Biochemist: The target is bacterial aspartate carbamoyltransferase: MRKLGTPFNALAALLLACAVTPAPAQMTQQEHVHQMSHGVMPFDVSRSVHIFRMTEQGGVQRVIARDAGAGEQIALIQQHLAHEAERFQNGDYSDPAKLHGPAMPGIRELQEGASRIRVSYTALPDGAEITFETTDIHLLTAVHRWFGAQLSEHGADAKAE

The starting minibinder is: MSELLEMIYQEYKFLRKRKATRKQTKEVIWEYKADYISISDEEMEELVDQVLAIVQEQYRREQ

Modelled complex:
């Protein structure tokens, strides 16, 4: 029959109030990423989907325009990701650090271990992707930690695959 | 807490496919603790032990 991975709460005392909770009074990480994105990404983040897939070799970050007819948006995504892939190959993760904060999970390890990570770029009809590959298990886990944090921080604009 | 358990469970599965030793796997999985400031060393150790038990049992059943 069906098995639901239902969330569960920490303490019984607030059981009634906490069933569905994100904190409405706080700026969410998605809202923070949205505000900061105008200085880091040239395309409209709200009209794109960021897909993060963890793999046995590392991971794949894909960015896709929500409207496949938005040629200008697609070109901006492609240009930005090609530039970012080159920067990541050289150990430069400053744009993610500006966007998500300097203590983002996995970033320090990826910067320090950049020579042991192969980073490649692929254009797609509706966007682009960056592939990260490593034989070092500490860097593999660093990629996965980083992707998990990005999924949390991008909210509705991101998904796992 | 449940989110962390799921993440380290998935990470264990990746590391097993990479044929990491049990010792290498525990060392690498422990790096997730740096991302979760509210978890104690004791809580993290318990989560790691839970995941190890689950993965070990699944492996034995599949042999």
């Amino acid at each position: 029959m069906r098995k639901l991975g239902t969330p569960f709460n920490a303490l019984a005392a607030l059981l009634l109030a906490c069933a569905v909770t994100p904190a409405p009074a706080q700026m969410t990480q998605q809202e923070h990423v949205h505000q900061m994105s105008h200085g880091v990404m040239p395309f409209d983040v709200s009209r794109s989907v960021h897909i993060f897939r963890m793999t046995e070799q590392g991971g794949v970050q894909r960015v896709i325009a929500r409207d496949a007819g938005a040629g200008e948006q697609i070109a901006l995504i492609q240009q930005h990701l090609a530039h970012e892939a080159e920067r990541f190959q050289n150990g430069d993760y400053s744009d993610p650090a500006k966007l998500h904060g300097p203590a983002m999970p996995g970033i320090r390890e990826l910067q320090e271990g950049a020579s042991r990570i192969r980073v490649s770029y692929t254009a797609l009809p509706d966007g682009a992707e960056i592939t990260f590959e490593t034989t070092d298990i500490h860097l593999l886990t660093a990629v996965h930690r980083w992707f998990g944090a990005q999924l949390s921080e991008h909210g509705a604009d991101a998904k796992a695959e | 807490m449940s989110e962390l358990l799921e993440m380290i469970y998935q990470e264990y599965k990746f590391l097993r496919k990479r044929k990491a030793t049990r010792k290498q796997t525990k060392e690498v999985i422990w790096e997730y603790k740096a991302d979760y400031i509210s978890i104690s060393d004791e809580e993290m150790e318990e989560l790691v032990d839970q995941v190890l038990a689950i993965v070990q049992e699944q492996y034995r059943r599949e042999q």

Structural biologist: Every structure and binding effect here is inferred by computation, not measured.

Biochemist: What does S2V+L15E do? Binder S2 is in a loop with no steady target contact, and L15, in helix 1, rests on target I137.

Structural biologist: It ranks far lower, with no reliable pose. A charge beside that hydrophobic side chain may be costly, though S2V could contribute.

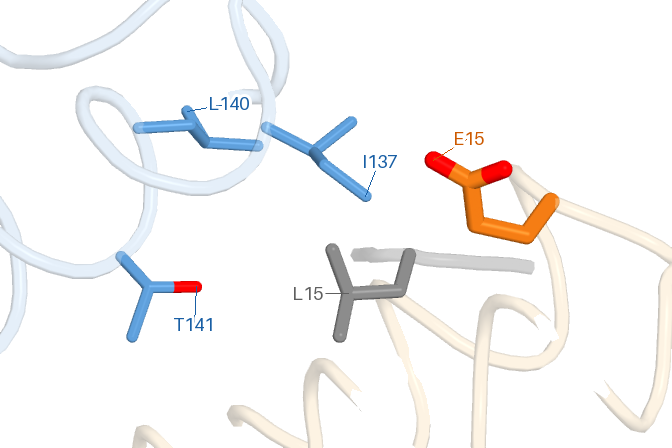
L15E laid onto the incumbent's pose near target I137, L140 and T141, with the old side chain gray, the new orange and target residues blue. These views use one predicted model apiece and draw its polar contacts as dashes; only those that persist from model to model count as bonds in the text.

Biochemist: And E6R+M7K+E45K? These positions, two in helix 1 and one in helix 3, have no steady target contact.

Structural biologist: It ranks higher and becomes the incumbent. Only K7 reaches the target, grazing G148, so contacts hardly explain the gain.

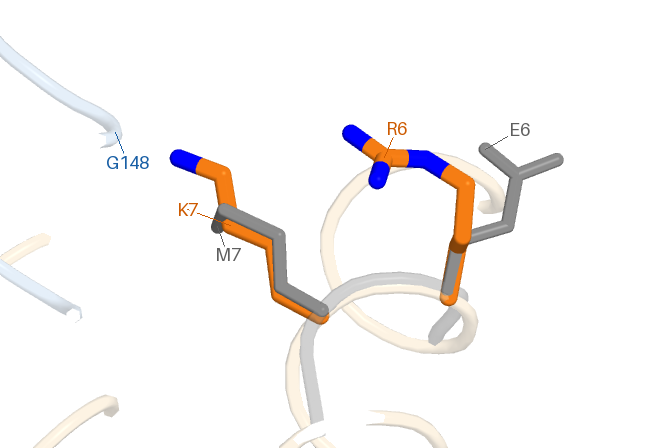
M7K and E6R, with target G148.

Biochemist: In E11M+L15M+E31R, E11 in helix 1 hydrogen-bonds to target T141 and H144, L15 now just brushes target I137, L140 and T141, and E31 in helix 2 hydrogen-bonds to target H138.

Structural biologist: This is expected to reduce affinity greatly. No convincing pose emerges, perhaps because two hydrogen-bonding carboxylates go at once.

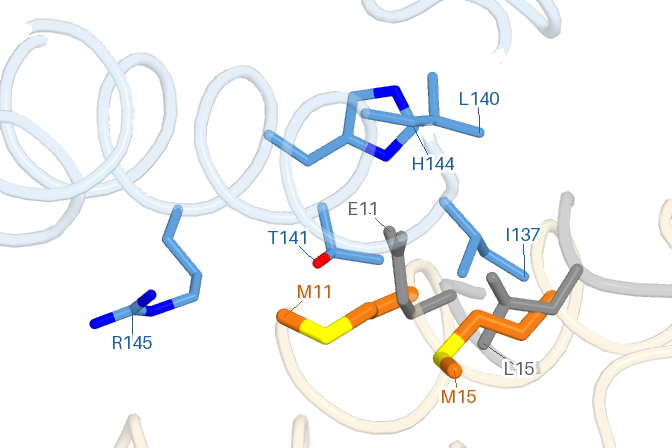
E11M and L15M near target I137, L140, T141, H144 and R145.

Biochemist: What about E3Q+L15I+V28F? E3 in helix 1 grazes target S152, L15 makes its light contacts, and V28 in helix 2 sits against target I137, H138 and T141.

Structural biologist: It underperforms badly in silico, and its placement is uncertain. Phenylalanine may be too bulky for valine's niche.

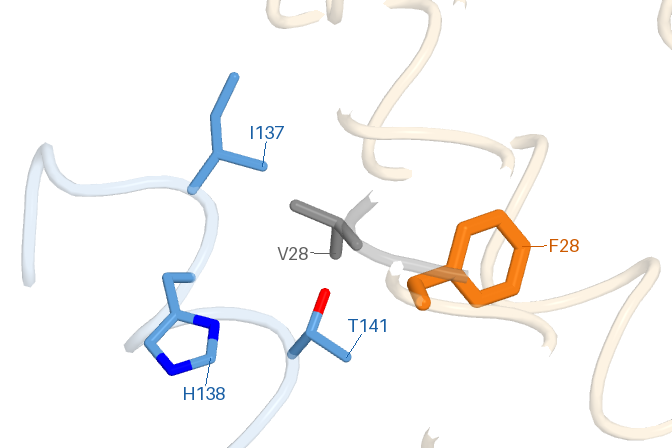
V28F beside target I137, H138 and T141.

Biochemist: E11T+F14P+L15H+E31S replaces both hydrogen-bonding glutamates, L15, and helix 1's F14, which lies against target M54, T55, E56 and H144.

Structural biologist: That is computed to be highly unfavorable, without a dependable pose. Proline removes the aromatic ring and probably disturbs the helix, but the four changes share the result.

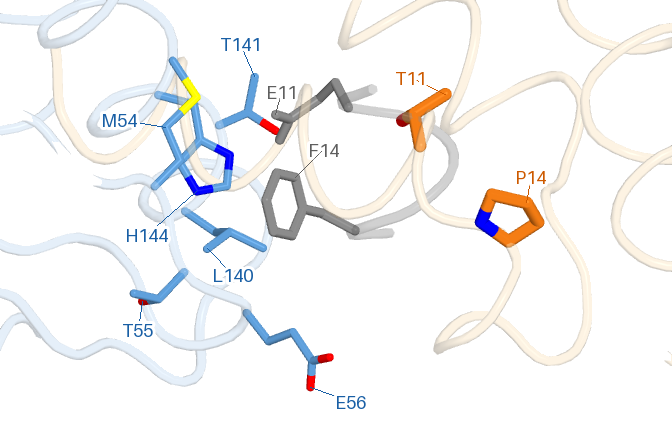
F14P and E11T laid onto the incumbent's pose, near target M54, T55, E56, H144 and their neighbors.

Biochemist: And K7P+L15Q+K17S+E31Q? K7 and L15 touch the target lightly, E31 bonds to target H138, and K17 in helix 1 forms a salt bridge with target E56.

Structural biologist: It ranks about level, in a different pose, and the incumbent stays. P7 and S17 make no steady contact, and Q15 brushes target H144. Q31 keeps the hydrogen bond and meets target T141, suggesting an amide can serve there.

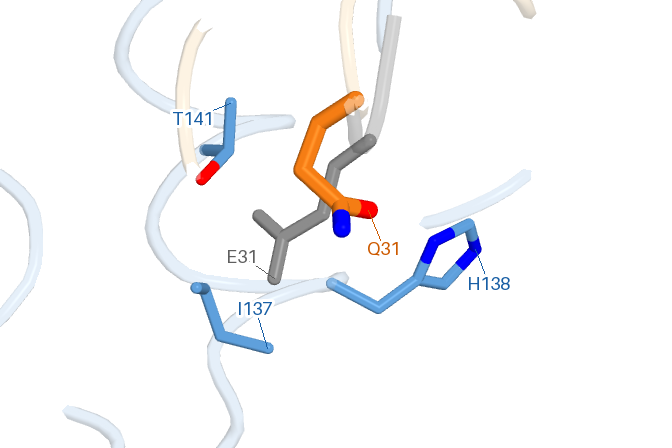
E31Q near target I137, H138 and T141, with the incumbent laid onto the new pose.

Biochemist: In L15H+A20Q+Q24L, all three old residues touch target I137: L15 and the loop's A20 faintly, helix 2's Q24 more fully.

Structural biologist: The mutant ranks much lower and has no trustworthy pose. Larger side chains at 15 and 20 might crowd that isoleucine.

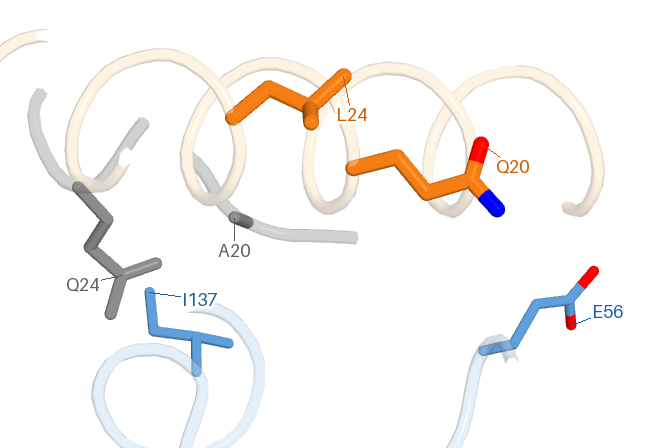
Q24L and A20Q laid onto the incumbent's pose, near target E56 and I137.

Biochemist: What of R18K+Q24E+D35M? R18 in helix 1 hydrogen-bonds to the target backbone at E56, T134 and T135. Q24 contacts target I137, and D35 in helix 2 touches target P105 and pairs with R145.

Structural biologist: The modelled interface deteriorates sharply. K18 keeps only the bond to target E56, E24 barely reaches I137, and M35 contacts P105 and R145 without a salt bridge. Lysine probably cannot reproduce arginine's spread of hydrogen bonds.

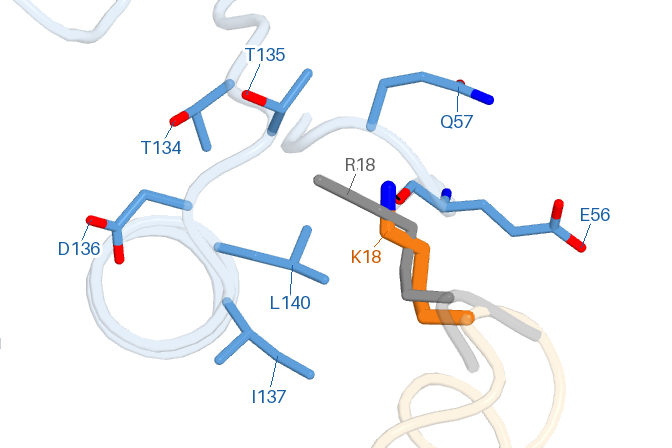
R18K near target E56, T134, T135, L140 and their neighbors.

Biochemist: E11S+F14M+A20V+E31R alters the hydrogen bonds to target T141, H144 and H138, the ring against target M54, and a faint touch on I137.

Structural biologist: It is expected to reduce affinity substantially. M14 keeps the ring's partners and V20 meets target I137, but S11 bonds only to H144. R31 trades target H138 for a salt bridge with E109, landing near R145, which probably repels it.

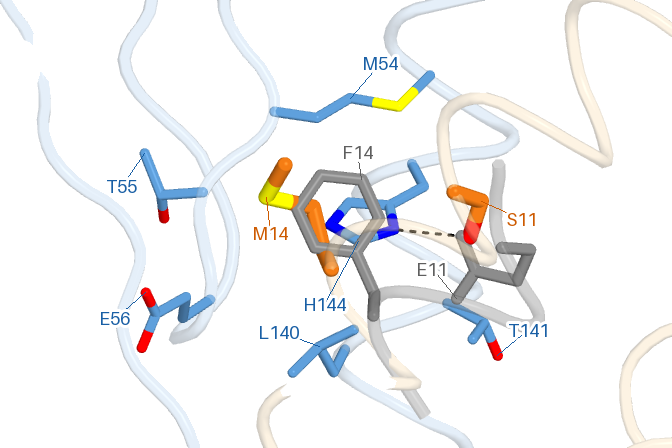
F14M and E11S near target M54, T55, E56, L140, T141 and H144.

Biochemist: And F14Y+V28H, at the ring against target M54 and the valine against target I137, H138 and T141?

Structural biologist: It heavily underperforms in silico. Y14 keeps its partners and adds a hydrogen bond to target M54's backbone, while H28 loses T141. Histidine may fit poorly, though neither change is isolated.

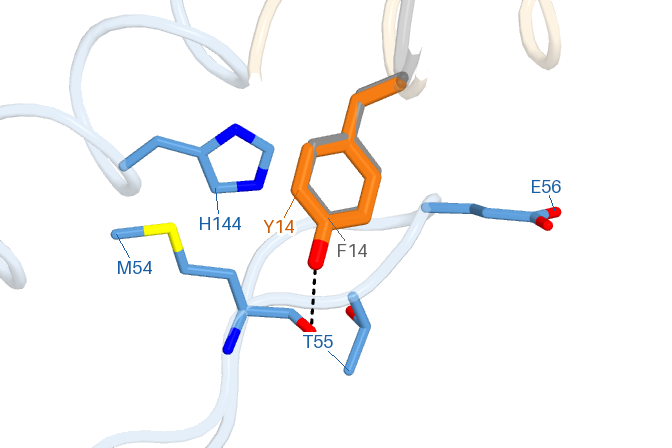
F14Y beside target M54, T55, E56 and H144.

Biochemist: What does A34E+I37P do? Neither A34 in helix 2 nor I37 in the following loop steadily touches the target.

Structural biologist: The modelled interface improves, making this the incumbent. E34 forms salt bridges with target R108 and R145, which plausibly outweigh the nearby negative charge of target E109. P37 makes no contact but could stiffen the loop.

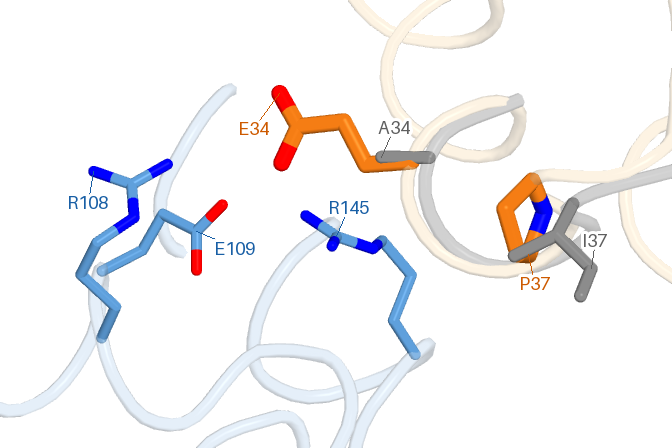
A34E and I37P, with target R108, E109 and R145.

Biochemist: K17A+V28I changes the lysine paired with target E56 and the valine against target I137, H138 and T141.

Structural biologist: The ranking is essentially unchanged, and it is not kept. A17 still touches target E56, and I28 retains all three partners. The salt bridge looks dispensable, and a slightly larger aliphatic side chain seems to fit.

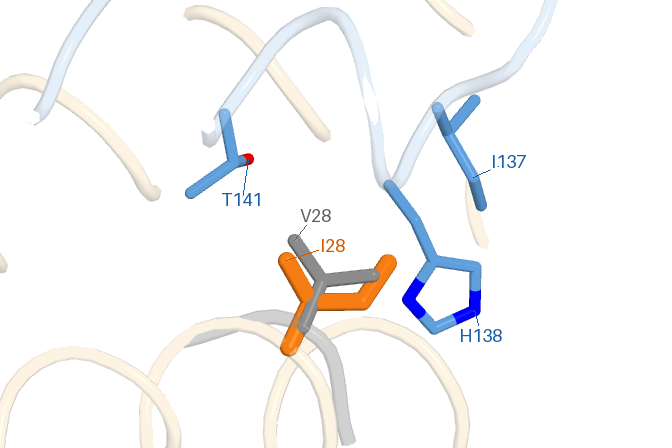
V28I beside target I137, H138 and T141.

Biochemist: And E3K+E11D+K17A+E31D? E3 grazes target S152, K17 pairs with target E56, and the other glutamates bond to target T141, H144 and H138.

Structural biologist: It is computed to be very unfavorable. K3 loses contact, while A17 still touches the target. Both aspartates keep their hydrogen bonds but pack less, and binder E34 loses target R145. Shorter reach may be the problem.

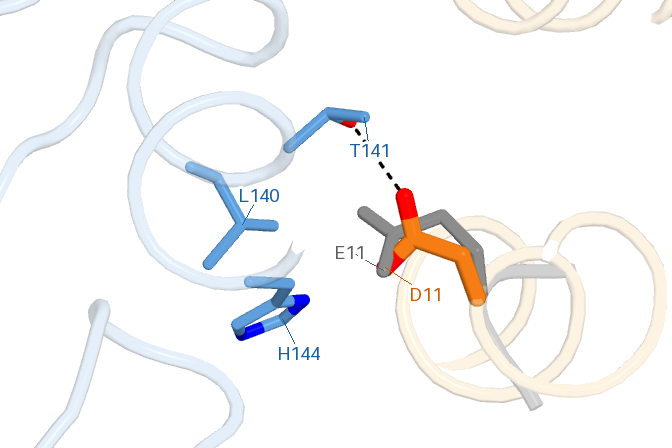
E11D near target L140, T141 and H144.

Biochemist: What about E11M+K17E, at the partners of target T141 and H144, and of target E56?

Structural biologist: It ranks far lower, and the pose shifts. M11 touches target T141 without hydrogen bonding, E17 loses contact, and binder F14 leaves target M54 and T55. Lost bonds and repulsion from target E56 could both contribute.

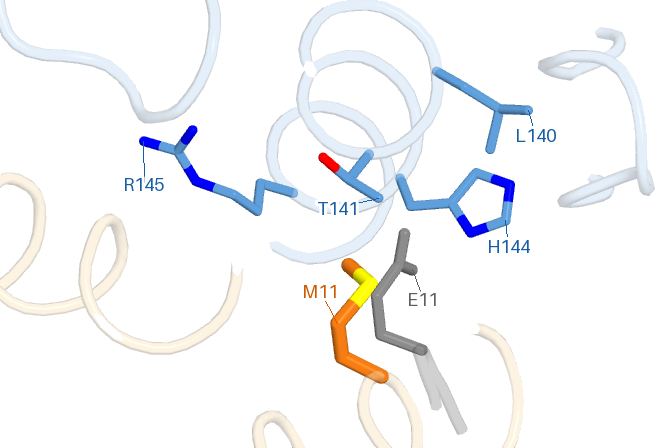
E11M near target L140, T141, H144 and R145.

Biochemist: E11I+F14N+K17Y+Y32S replaces those same two residues, the ring against target M54, and helix 2's Y32, which lies on target T141 and R145.

Structural biologist: A large reduction in affinity is expected, and no credible pose appears. Losing two packing rings along with E11's hydrogen bonds probably removes too much.

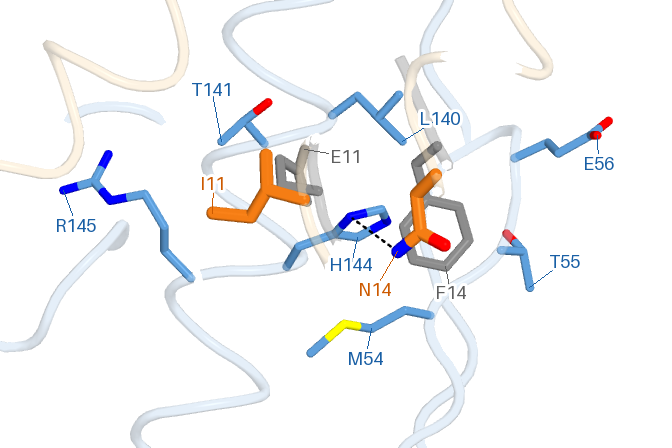
F14N and E11I near target M54, T55, E56, T141, H144 and their neighbors.

Biochemist: And I8L+I29L+V48I+Q56E? These binder positions span all three helices, and none steadily contacts the target.

Structural biologist: It outperforms the incumbent in silico and replaces it. The new residues make no steady target contact either. Better internal packing or helix stability is possible, but unproven.

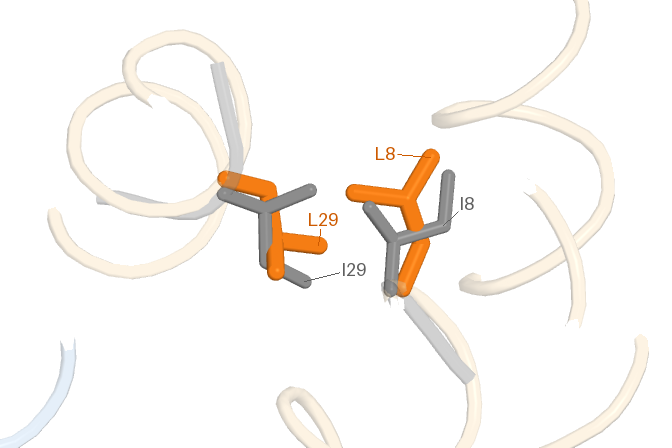
I8L and I29L, with no target residue close enough to draw.

Biochemist: R18F+E31V changes the arginine bonded to the target backbone and the glutamate bonded to target H138.

Structural biologist: The modelled interface deteriorates. F18 lies against target T135, I137 and L140, and V31 against R145. Nonpolar contact apparently does not repay the lost hydrogen bonds.

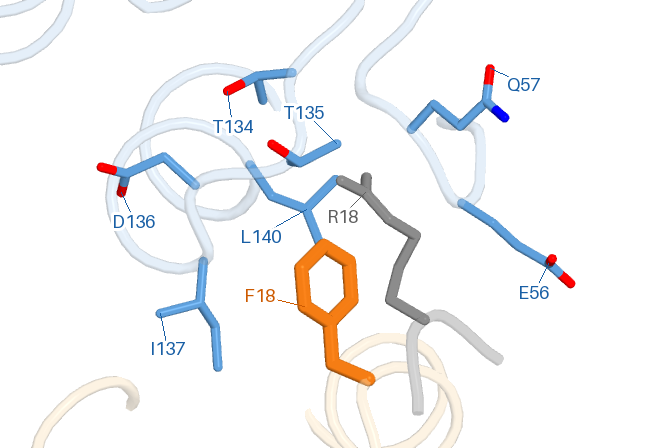
R18F near target E56, T134, T135, I137, L140 and their neighbors.

Biochemist: And R18M+Y32Q, at that arginine and the tyrosine on target T141 and R145?

Structural biologist: It ranks much lower. M18 contacts target T135, I137 and L140 without hydrogen bonds, and Q32 keeps only R145. As with lysine and phenylalanine, the missing backbone bonds are a likely cost.

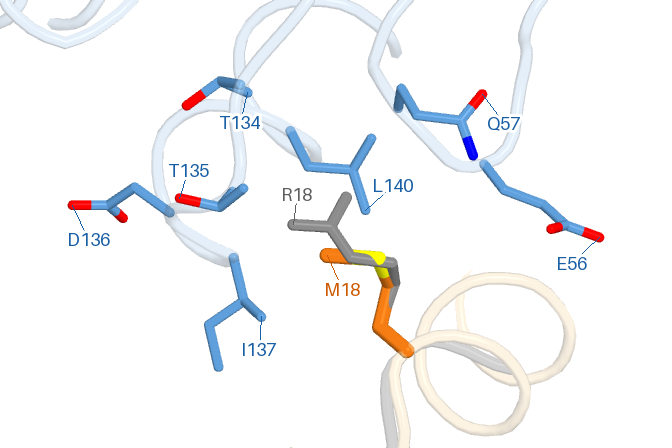
R18M near target E56, T134, T135, I137, L140 and their neighbors.

Biochemist: In F14W+E31L+E34R+P37E, F14 lies against target M54, E31 bonds to target H138, E34 pairs with target R108 and R145, and P37 has no contact.

Structural biologist: This is computed to be strongly unfavorable. W14 moves to another patch, including target H100, P105 and A149. L31 meets target H144 and R145, R34 reaches I137 and H144, and E37 makes no contact. Extra bulk and the reversed charge may displace the binder.

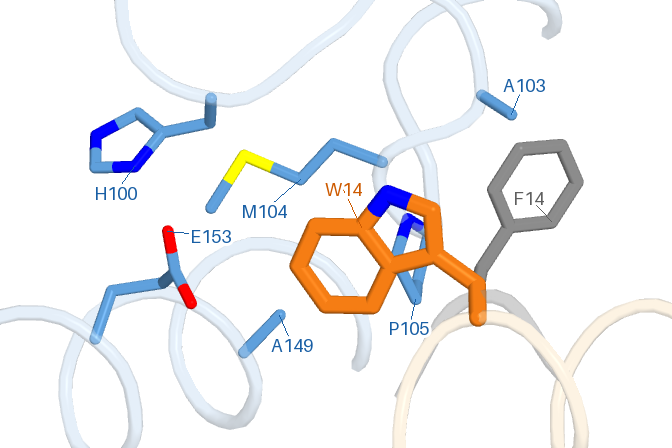
F14W near target H100, A103, M104, P105, A149 and E153, with the incumbent laid onto the new pose.

Biochemist: Which design is best overall?

Structural biologist: The one carrying E6R+M7K+E45K, A34E+I37P and I8L+I29L+V48I+Q56E. It ranks far higher than the start, with a confidently predicted interface: MSELLRKLYQEYKFLRKRKATRKQTKEVLWEYKEDYPSISDEEMKELIDQVLAIVEEQYRREQ

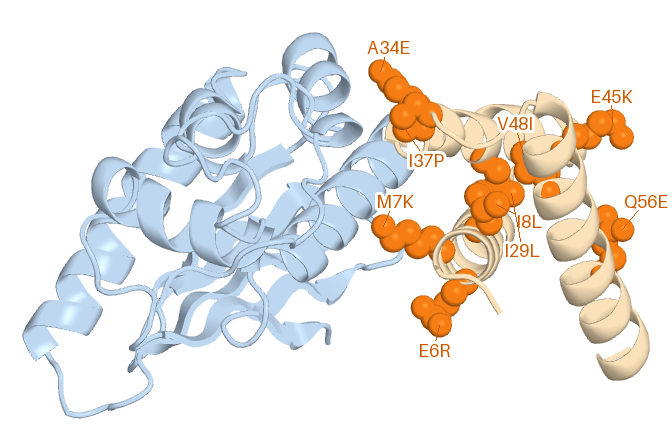
The whole final complex, with the target pale blue, the binder pale orange and side chains that differ from the start as orange spheres.

Biochemist: What does this target want from a binder?

Structural biologist: On binder helix 1, the predictions favor glutamate at 11 for target T141 and H144, phenylalanine at 14 against target M54, T55, E56 and H144, and arginine at 18 for the target backbone.

On helix 2, they favor glutamine at 24 and valine or isoleucine at 28 against target I137, glutamate or perhaps glutamine at 31 for target H138, and tyrosine at 32 over target T141 and R145. Acids suit 34 and 35, which pair with target R145, with 34 also reaching R108. Binder position 17 tolerates losing its charge.

They disfavor rings at 28, arginine at 31 or 34, and shortened or nonpolar replacements for the hydrogen-bonding residues. Every mutant combines several changes, so each individual preference remains an inference.